# Mutating a minibinder against a Knr4/Smi1-like domain-containing protein

Target sequence: MSKFNHYTVIPNIHTQSSELVLPSVEDINNCEQVLNFNFEEDYKTYILQYGVGILGGTYIRIYAPNRMITERKEWLERVTQYYFWDDGKDVLTKEQVLEGICIGDTFDGDEIIFYNNTYFVLPRHEENIYALGNNLYDAIEWLCTKGILTEAFPEREFEPFNE

Starting binder, 82 residues: MIRRRRIVREDGREFNISIRYEPRPDDTFIFYVVIYEVGPDGTPEDFEEEHDGPFPEDERDEQIEEAFEEAEEIIEEALREQ

A model of the two together, with the target as the first chain:
């Protein structure tokens, strides 16, 4: 039913608990209002099914809605002042990146943004920008399988974290 | 290109070893090894960073595997001290 049903929850190593930390639908709706955008359907499915945690063997974090709100100002200031993706200007301009919402990152420091119903990655160690697709499932699959930023890997383990 | 290895410990500590490969024009490469510890809230915390090279390109897979093994030893030694 959900595209994400084959992901495997593993216990948090600190607490030994598999308990998920889910946002509410109200958290999602509030984020859409405050940041003036609409989430893509796969994001909502994913975050309501798994919540806050790390996916892919310590690789991908997809942020809960409240984190996007609370970190928005600092993220905008940093990206405005320290913009590094000049080789990606044909993918997104700086102005378009600044209109995007940072919805996650990787443990290698890559940042995942959502802009105009499309997911993109701003790599930590490249000046390019890559389009990841128009749904979160494809974006996760790009990050895990494309072999561009990291060696491809099959694991879709989700480790929940509180907060 | 980055290669990664997840390390989980019975004592509740979790690490990510990331090795970023950087080729050079003379058919050699250098690499950067970054070890992150996963904090209690899932935040990556800097644990250790090193670099090594240059090595001939044809030694790439061997040198990267040795770098993973050395990174694992760094983690084990640090945990032994705690």
């Amino acid at each position: 039913m959900s595209k994400f049903n084959h992901y495997t929850v593993i216990p948090n190593i600190h607490t030994q608990s598999s308990e998920l930390v889910l946002p509410s639908v109200e958290d999602i709706n509030n984020c859409e209002q405050v940041l003036n955008f609409n989430f893509e359907e796969d994001y909502k499915t994913y975050i309501l099914q798994y919540g806050v945690g790390i996916l892919g063997g310590t690789y991908i974090r997809i942020y809960a809605p409240n984190r996007m709100i609370t970190e928005r100002k600092e993220w905008l200031e940093r990206v405005t002042q320290y913009y590094f993706w000049d080789d990606g200007k044909d993918v997104l301009t700086k102005e378009q990146v600044l209109e995007g919402i940072c919805i996650g990152d990787t443990f290698d420091g890559d940042e995942i943004i959502f802009y105009n119903n499309t997911y993109f990655v701003l790599p930590r160690h490249e000046e390019n920008i890559y389009a990841l697709g128009n749904n979160l499932y494809d974006a996760i699959e790009w990050l895990c399988t494309k072999g561009i930023l990291t060696e491809a890997f099959p694991e879709r383990e989700f480790e929940p974290f509180n907060e | 290109m980055i290669r990664r290895r997840r390390i989980v410990r019975e004592d509740g500590r979790e690490f990510n070893i990331s090795i970023r490969y950087e080729p050079r024009p003379d058919d050699t490469f250098i690499f950067y090894v970054v070890i992150y510890e996963v904090g209690p809230d899932g935040t990556p915390e800097d644990f250790e960073e090193e670099h090594d090279g240059p090595f001939p390109e044809d030694e790439r897979d061997e040198q990267i595997e040795e770098a993973f093994e050395e990174a694992e030893e760094i983690i084990e030694e640090a945990l032994r001290e705690q």

The site lay mostly on target loops. The binder's first strand paired with the backbone of target L149 and E151, while its side chains reached target I13, T58, Y59, F107, D108, H125 and E159.

Every structure here, and every gain, loss or lack of change, was computed rather than measured. Each variant carried three binder mutations and was compared with the reference, the best design up to that point, so no outcome could be assigned to a single mutation.

## Variant 1

The modeled complex suggested that M1->I, F68->L and E70->R tightened binding relative to the starting design. On strand 1, M1 had only rested against target T150 and E151. In a shifted pose, I1 took over from its neighbor I2, packing against target D108 and T150 and forming backbone hydrogen bonds to L149, T150 and E151. Isoleucine favors strand geometry, which may have suited this pairing. Binder R4 also gained contacts with target F107 and T150, while both helix positions stayed off the interface. This variant became the reference.

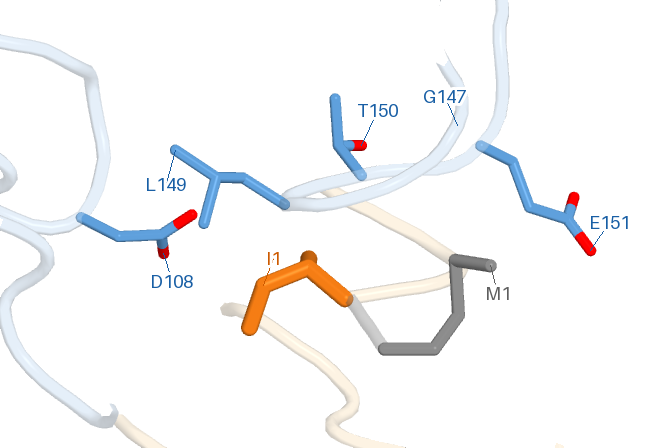
Binder M1->I beside target D108, L149, T150 and E151, with the old side chain gray, the new one orange and target residues blue. Here and below, any dashes link polar atoms that lie close in one sampled model; the discussion ignores those that don't recur across predictions.

## Variant 2

With R4->F, E14->F and D41->E introduced, predicted affinity fell sharply, and the binder could not be placed reliably. R4, on strand 1, had lain against target Y59, F107 and F153 and hydrogen-bonded to T150. E14, on strand 2, had hydrogen-bonded to target H14. Phenylalanine could make neither side-chain bond. The extra carbon at loop position 41 may also have disturbed a salt bridge with target R67.

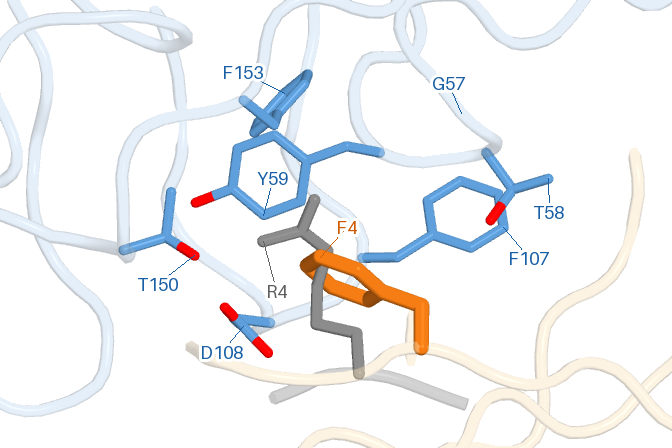
Binder R4->F near target Y59, F107, T150 and F153.

## Variant 3

The predicted effect of I2->V, N16->A and R20->F was much weaker binding, with no dependable model of the complex. I2 had touched target E151. On strand 2, N16 had packed against target F107 and hydrogen-bonded to its backbone, while R20 had leaned on target H125. Alanine removed the bonding amide, and phenylalanine may have fitted the histidine less well than flexible arginine.

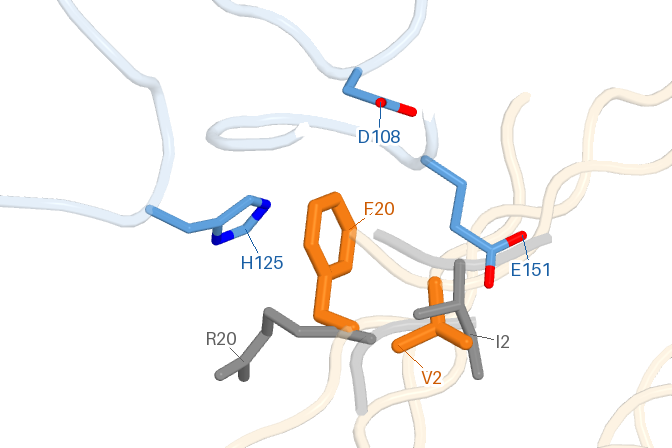
Binder R20->F and I2->V with target D108, H125 and E151.

## Variant 4

Modeling suggested that R3->S, V34->P and D46->I greatly loosened binding and left the pose uncertain. R3 and V34 had only grazed target E151 and H125, respectively, but D46, on strand 4, had formed a salt bridge with target R124. Isoleucine removed that charge. Proline, lacking a backbone NH, may also have disrupted strand 3.

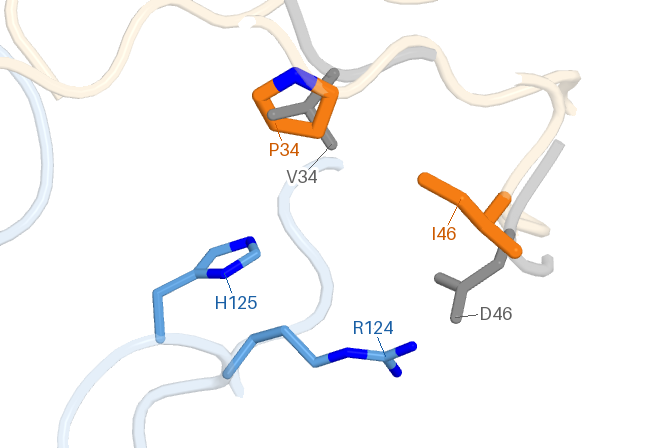
Binder D46->I and V34->P with target R124 and H125.

## Variant 5

With T28->V, F31->Y and Y36->K introduced, predicted affinity rose. All three lay on strand 3, but only position 36 consistently reached the target. Lysine preserved tyrosine's packing against target D108 and its hydrogen bond to H125, but lost a bond to the D108 backbone. Its positive charge may have suited that aspartate, although it also approached the like charge of target R124, so the contacts did not fully explain the gain. These mutations entered the reference.

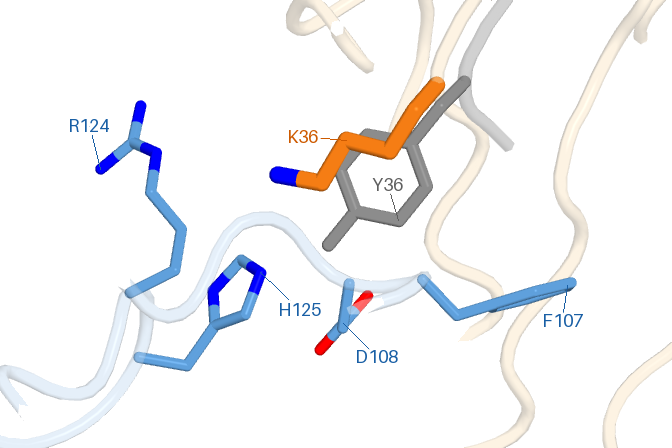
Binder Y36->K among target F107, D108, R124 and H125.

## Variant 6

The computed effect of F47->L, D52->G and Q63->R was far weaker binding, and no credible pose emerged. Neither the two strand 4 residues nor Q63 in the helix had made lasting target contacts, so the interface offered no explanation. A smaller hydrophobic residue and a flexible glycine may have unsettled the binder's own sheet.

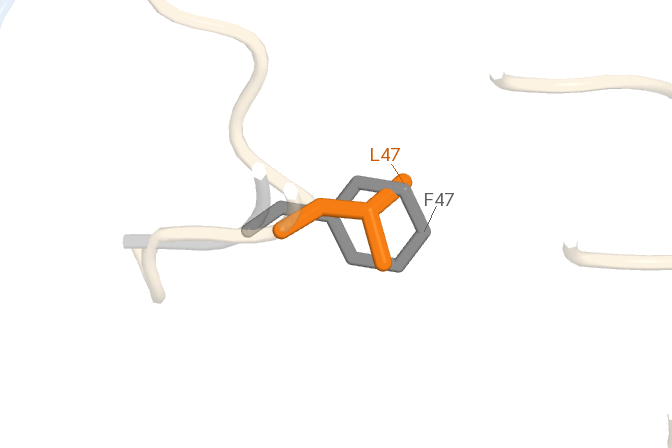
Binder F47->L overlaid on the reference pose, with no target residue close enough to draw.

## Variant 7

The model suggested that I1->V, R4->K and K36->P loosened binding severely, leaving the binder's placement in doubt. Valine offered less surface to target D108 and T150, and lysine lacked the broad guanidinium group of R4, which had bonded to T150. Proline removed the amine that had reached target H125 and, as at position 34, may have distorted strand 3.

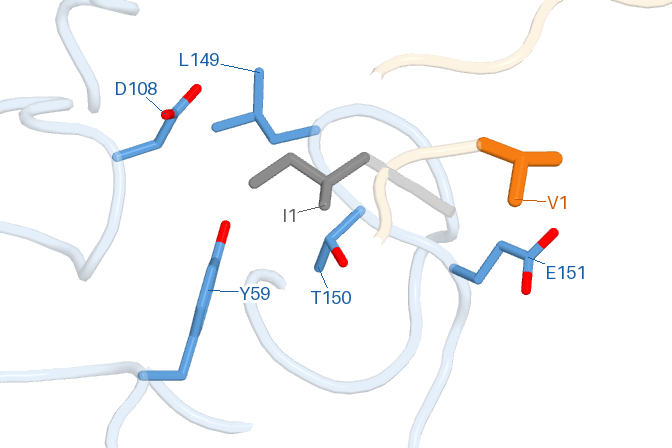
Binder I1->V overlaid on the reference pose near target D108, L149, T150 and E151.

## Variant 8

With D26->E, E48->A and R60->K introduced, predicted affinity fell. These loop, strand 4 and helix positions had no persistent target contacts before or after, yet the pose moved. Binder I1 lost its backbone bond to target T150, and binder E14 approached the like charge of target E159. Either could have hurt, though why the pose moved was unclear.

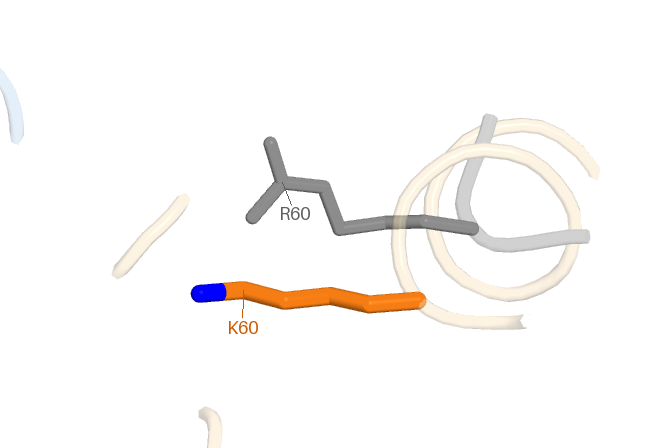
Binder R60->K, with no target residue within drawing range.

## Variant 9

The expected effect of I2->Y, K36->Q and D46->Y was much weaker binding. Y2 only brushed target E151, where isoleucine had packed. Q36 exchanged contacts with target D108 and H125 for a hydrogen bond to the F107 backbone, and Y46 lost the salt bridge to target R124. In the altered pose, binder E14 left target H14 and neared E159. Lost charge pairing and new repulsion plausibly contributed.

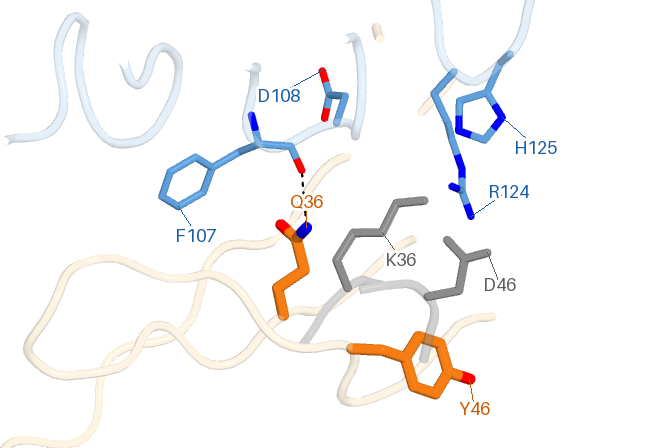
Binder K36->Q and D46->Y with target F107, D108, R124 and H125.

## Variant 10

Modeling suggested that I1->V, I2->F and R4->A greatly loosened binding, and it gave no trustworthy pose. All three altered strand 1. Valine trimmed the packing against target T150, phenylalanine added bulk beside E151, and alanine was too short to reach the aromatic cluster around Y59. Like the other replacements for R4, it discarded the guanidinium group, which may have been important here.

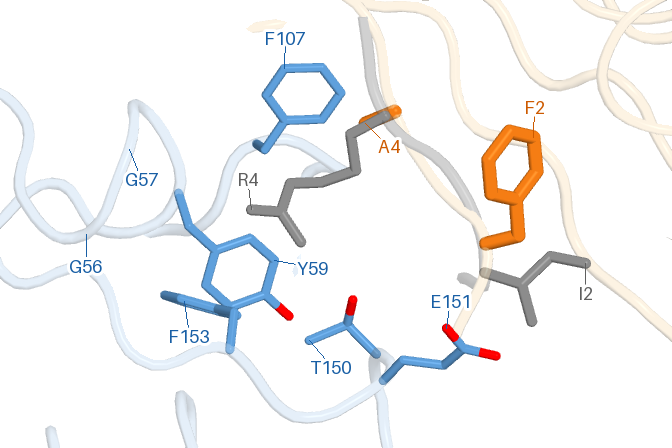
Binder R4->A and I2->F overlaid on the reference pose near target Y59, F107, E151 and F153.

## Variant 11

With I2->Y, R6->Y and G42->Q introduced, predicted affinity dropped steeply and the docking became unreliable. Position 2 again put a ring beside target E151. R6, on strand 1, had packed against target I13 and T58 and formed a salt bridge with E159, which neutral tyrosine could not replace. G42, on strand 4, had bonded to target R61 through its backbone, possibly in a conformation that favored glycine.

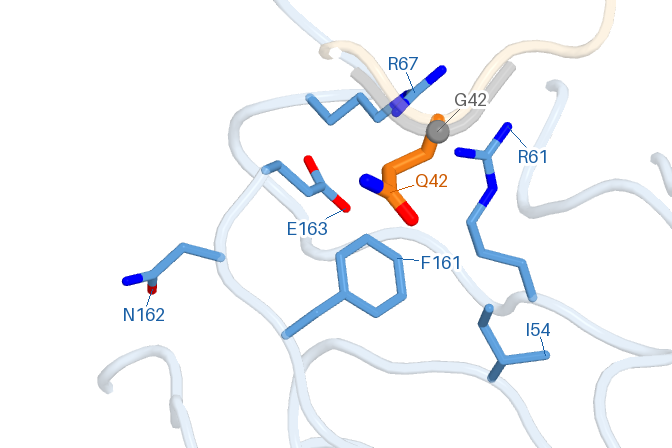
Binder G42->Q overlaid on the reference pose near target I54, R61, R67 and F161.

## Variant 12

The predicted effect of S18->Y, D41->Y and G42->W was far weaker binding, with the pose unresolved. Small S18, on strand 2, had hydrogen-bonded to target D108. D41 and G42 had offered backbone bonds to target R61, and D41 had also paired with R67. Three large rings may have crowded these close polar contacts, and Y41 carried no charge for the salt bridge.

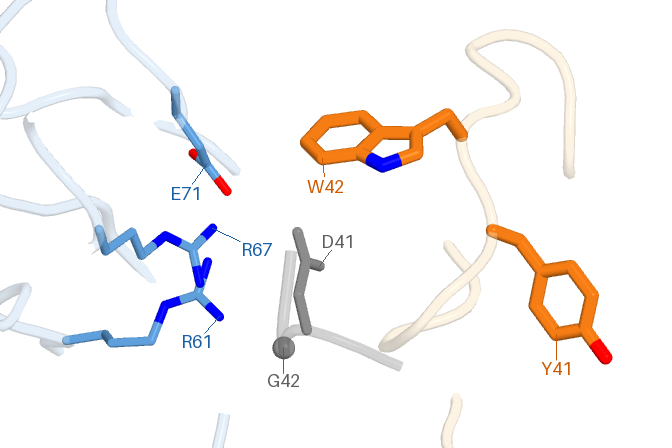
Binder D41->Y and G42->W overlaid on the reference pose near target R61, R67 and E71.

## Variant 13

The modeled complex suggested that R6->V, V8->L and N16->Q loosened binding considerably. V6 still touched target I13 but lost T58 and the E159 salt bridge. Further along strand 1, V8 had packed against target I13 and H14, whereas L8 only skimmed I13. Q16 stayed against target F107 without bonding to its backbone. The pose shifted, and reduced packing together with the missing charge pair probably contributed to the loss.

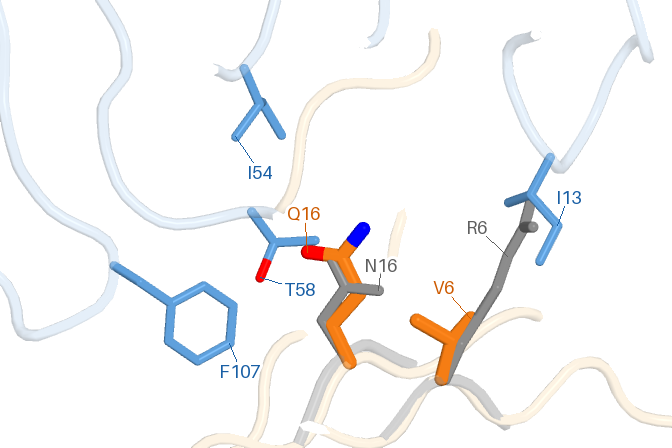
Binder R6->V and N16->Q near target I13, T58 and F107, with the old binder overlaid on the new pose.

## Variant 14

With R3->M, R6->S and D41->E introduced, predicted affinity fell heavily, and no convincing complex formed. Methionine removed a positive charge near target E151, although R3 had made little contact there. Serine could not pair charges with target E159, the same deficit as tyrosine and valine at position 6. Glutamate kept the charge at position 41 but may have presented it poorly to target R67.

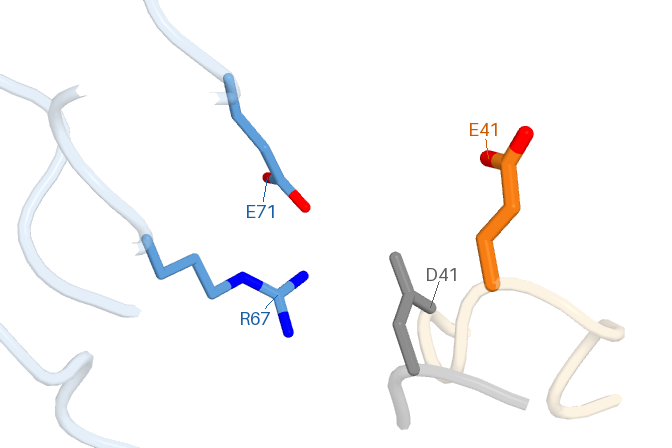
Binder D41->E overlaid on the reference pose near target R67 and E71.

## Variant 15

The computed effect of I1->L, R3->H and R5->Y was much weaker binding, with low confidence in the pose. On strand 1, R3 and R5 had made only glancing contacts with target E151 and F107, respectively. Leucine branches differently from isoleucine and may have fitted less well against target D108 and T150. Removing two arginines may also have reduced attraction to this acidic region.

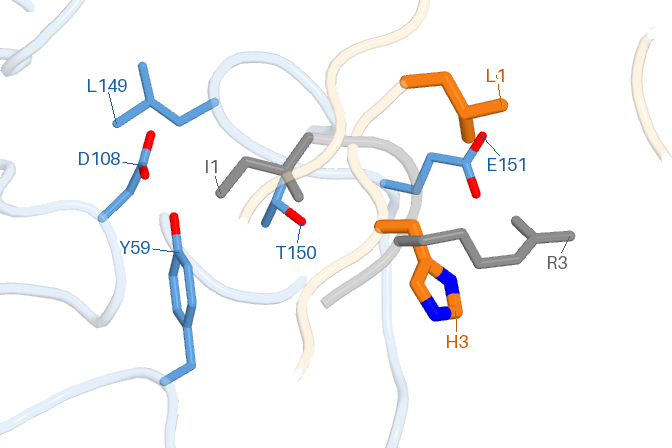
Binder I1->L and R3->H overlaid on the reference pose near target D108, T150 and E151.

## Variant 16

Modeling suggested that V8->L, N16->D and T43->D loosened binding greatly, leaving no secure placement. Leucine again replaced the valine against target I13 and H14. Aspartate at position 16 could not donate asparagine's hydrogen bond to the target F107 backbone. T43, on strand 4, had bonded to target R61 and R67. An acid might have been expected to suit those arginines, but any benefit was not apparent in this combination.

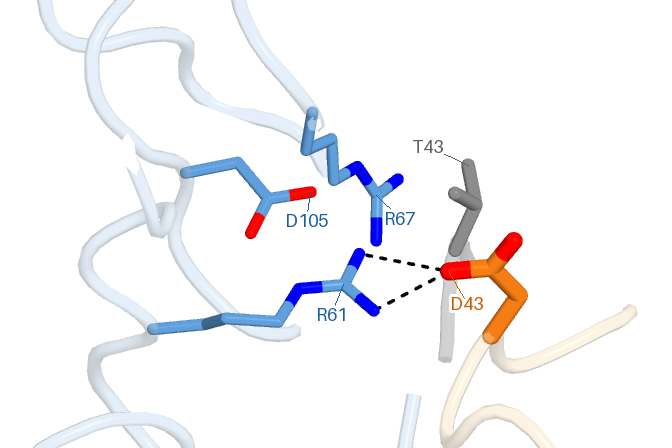
Binder T43->D with target R61, R67 and D105.

## Variant 17

With V8->R, E14->K and G42->S introduced, predicted affinity declined sharply, and the pose could not be trusted. Arginine put a charge beside hydrophobic target I13. Lysine replaced the hydrogen-bond acceptor facing target H14 with a donor. Even small serine may have restricted the glycine backbone that had bonded to target R61.

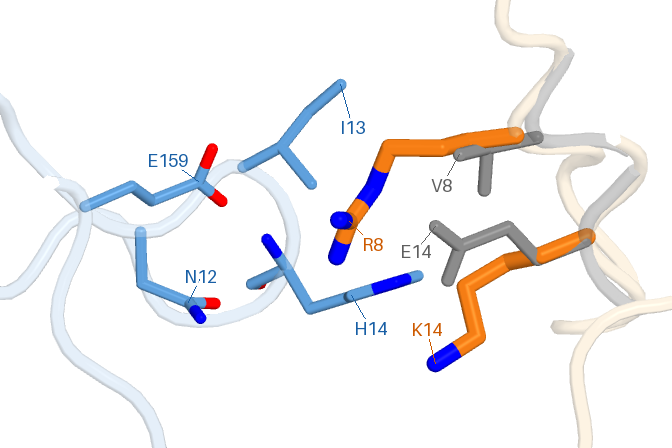
Binder V8->R and E14->K overlaid on the reference pose near target I13, H14 and E159.

## Variant 18

The predicted effect of V8->F, E14->D and E50->M was stronger binding. F8 kept valine's contacts with target I13 and H14, perhaps covering them better with its flat ring. The shorter D14 retained the hydrogen bond to target H14 and also packed against it. Position 50, on strand 4, remained off the interface. As the pose adjusted, binder N16 switched its hydrogen bond from the target F107 backbone to T58, while binder K36 bonded to that backbone and V38 packed against F107. This variant became the reference.

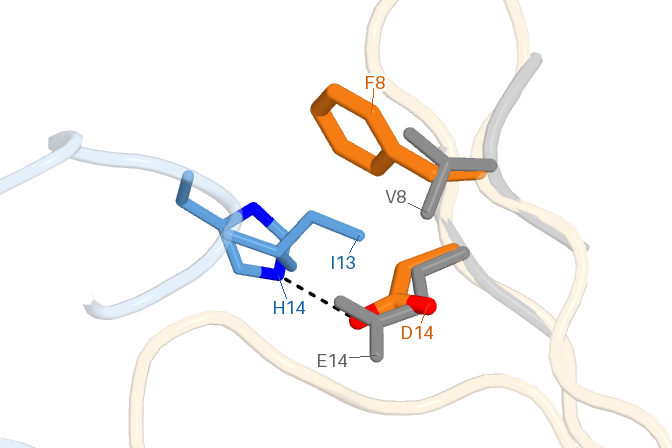
Binder V8->F and E14->D with target I13 and H14, the old binder overlaid on the new pose.

## The best design

Variant 18 was the best overall, carrying the mutations of variants 1 and 5 along with its own. It was predicted to bind far better than the starting design, with a confidently modeled interface.

Final sequence: IIRRRRIFREDGRDFNISIRYEPRPDDVFIYYVVIKEVGPDGTPEDFEEMHDGPFPEDERDEQIEEALERAEEIIEEALREQ

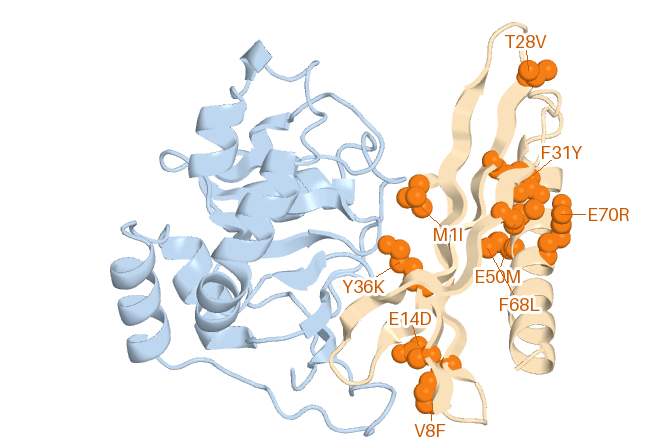
The final complex, with the target pale blue, the binder pale orange and the side chains changed from the start as orange spheres.

## What this target wanted from a binder

The predictions favored a first strand paired with target L149 and E151, with isoleucine at binder position 1 against T150. Arginines suited the surrounding acids: binder R3, R4 and R6 ended in salt bridges with target E151, D108 and E159, respectively. R4 and R6 also packed against target Y59 and T58.

Around target I13 and H14, the models favored phenylalanine at binder position 8 and a short acid at 14. Target F107 was surrounded by binder N16, V38 and P44, with K36 bonding to its backbone. Small, polar S18 served target D108, and R20 rested on target H125.

The predictions argued against replacing the strand 1 arginines, putting proline into strand 3, adding rings at binder positions 2 or 18, and altering D41, G42, T43 or D46 near the target's arginines. Because mutations always came in threes, these were patterns across variants rather than isolated effects.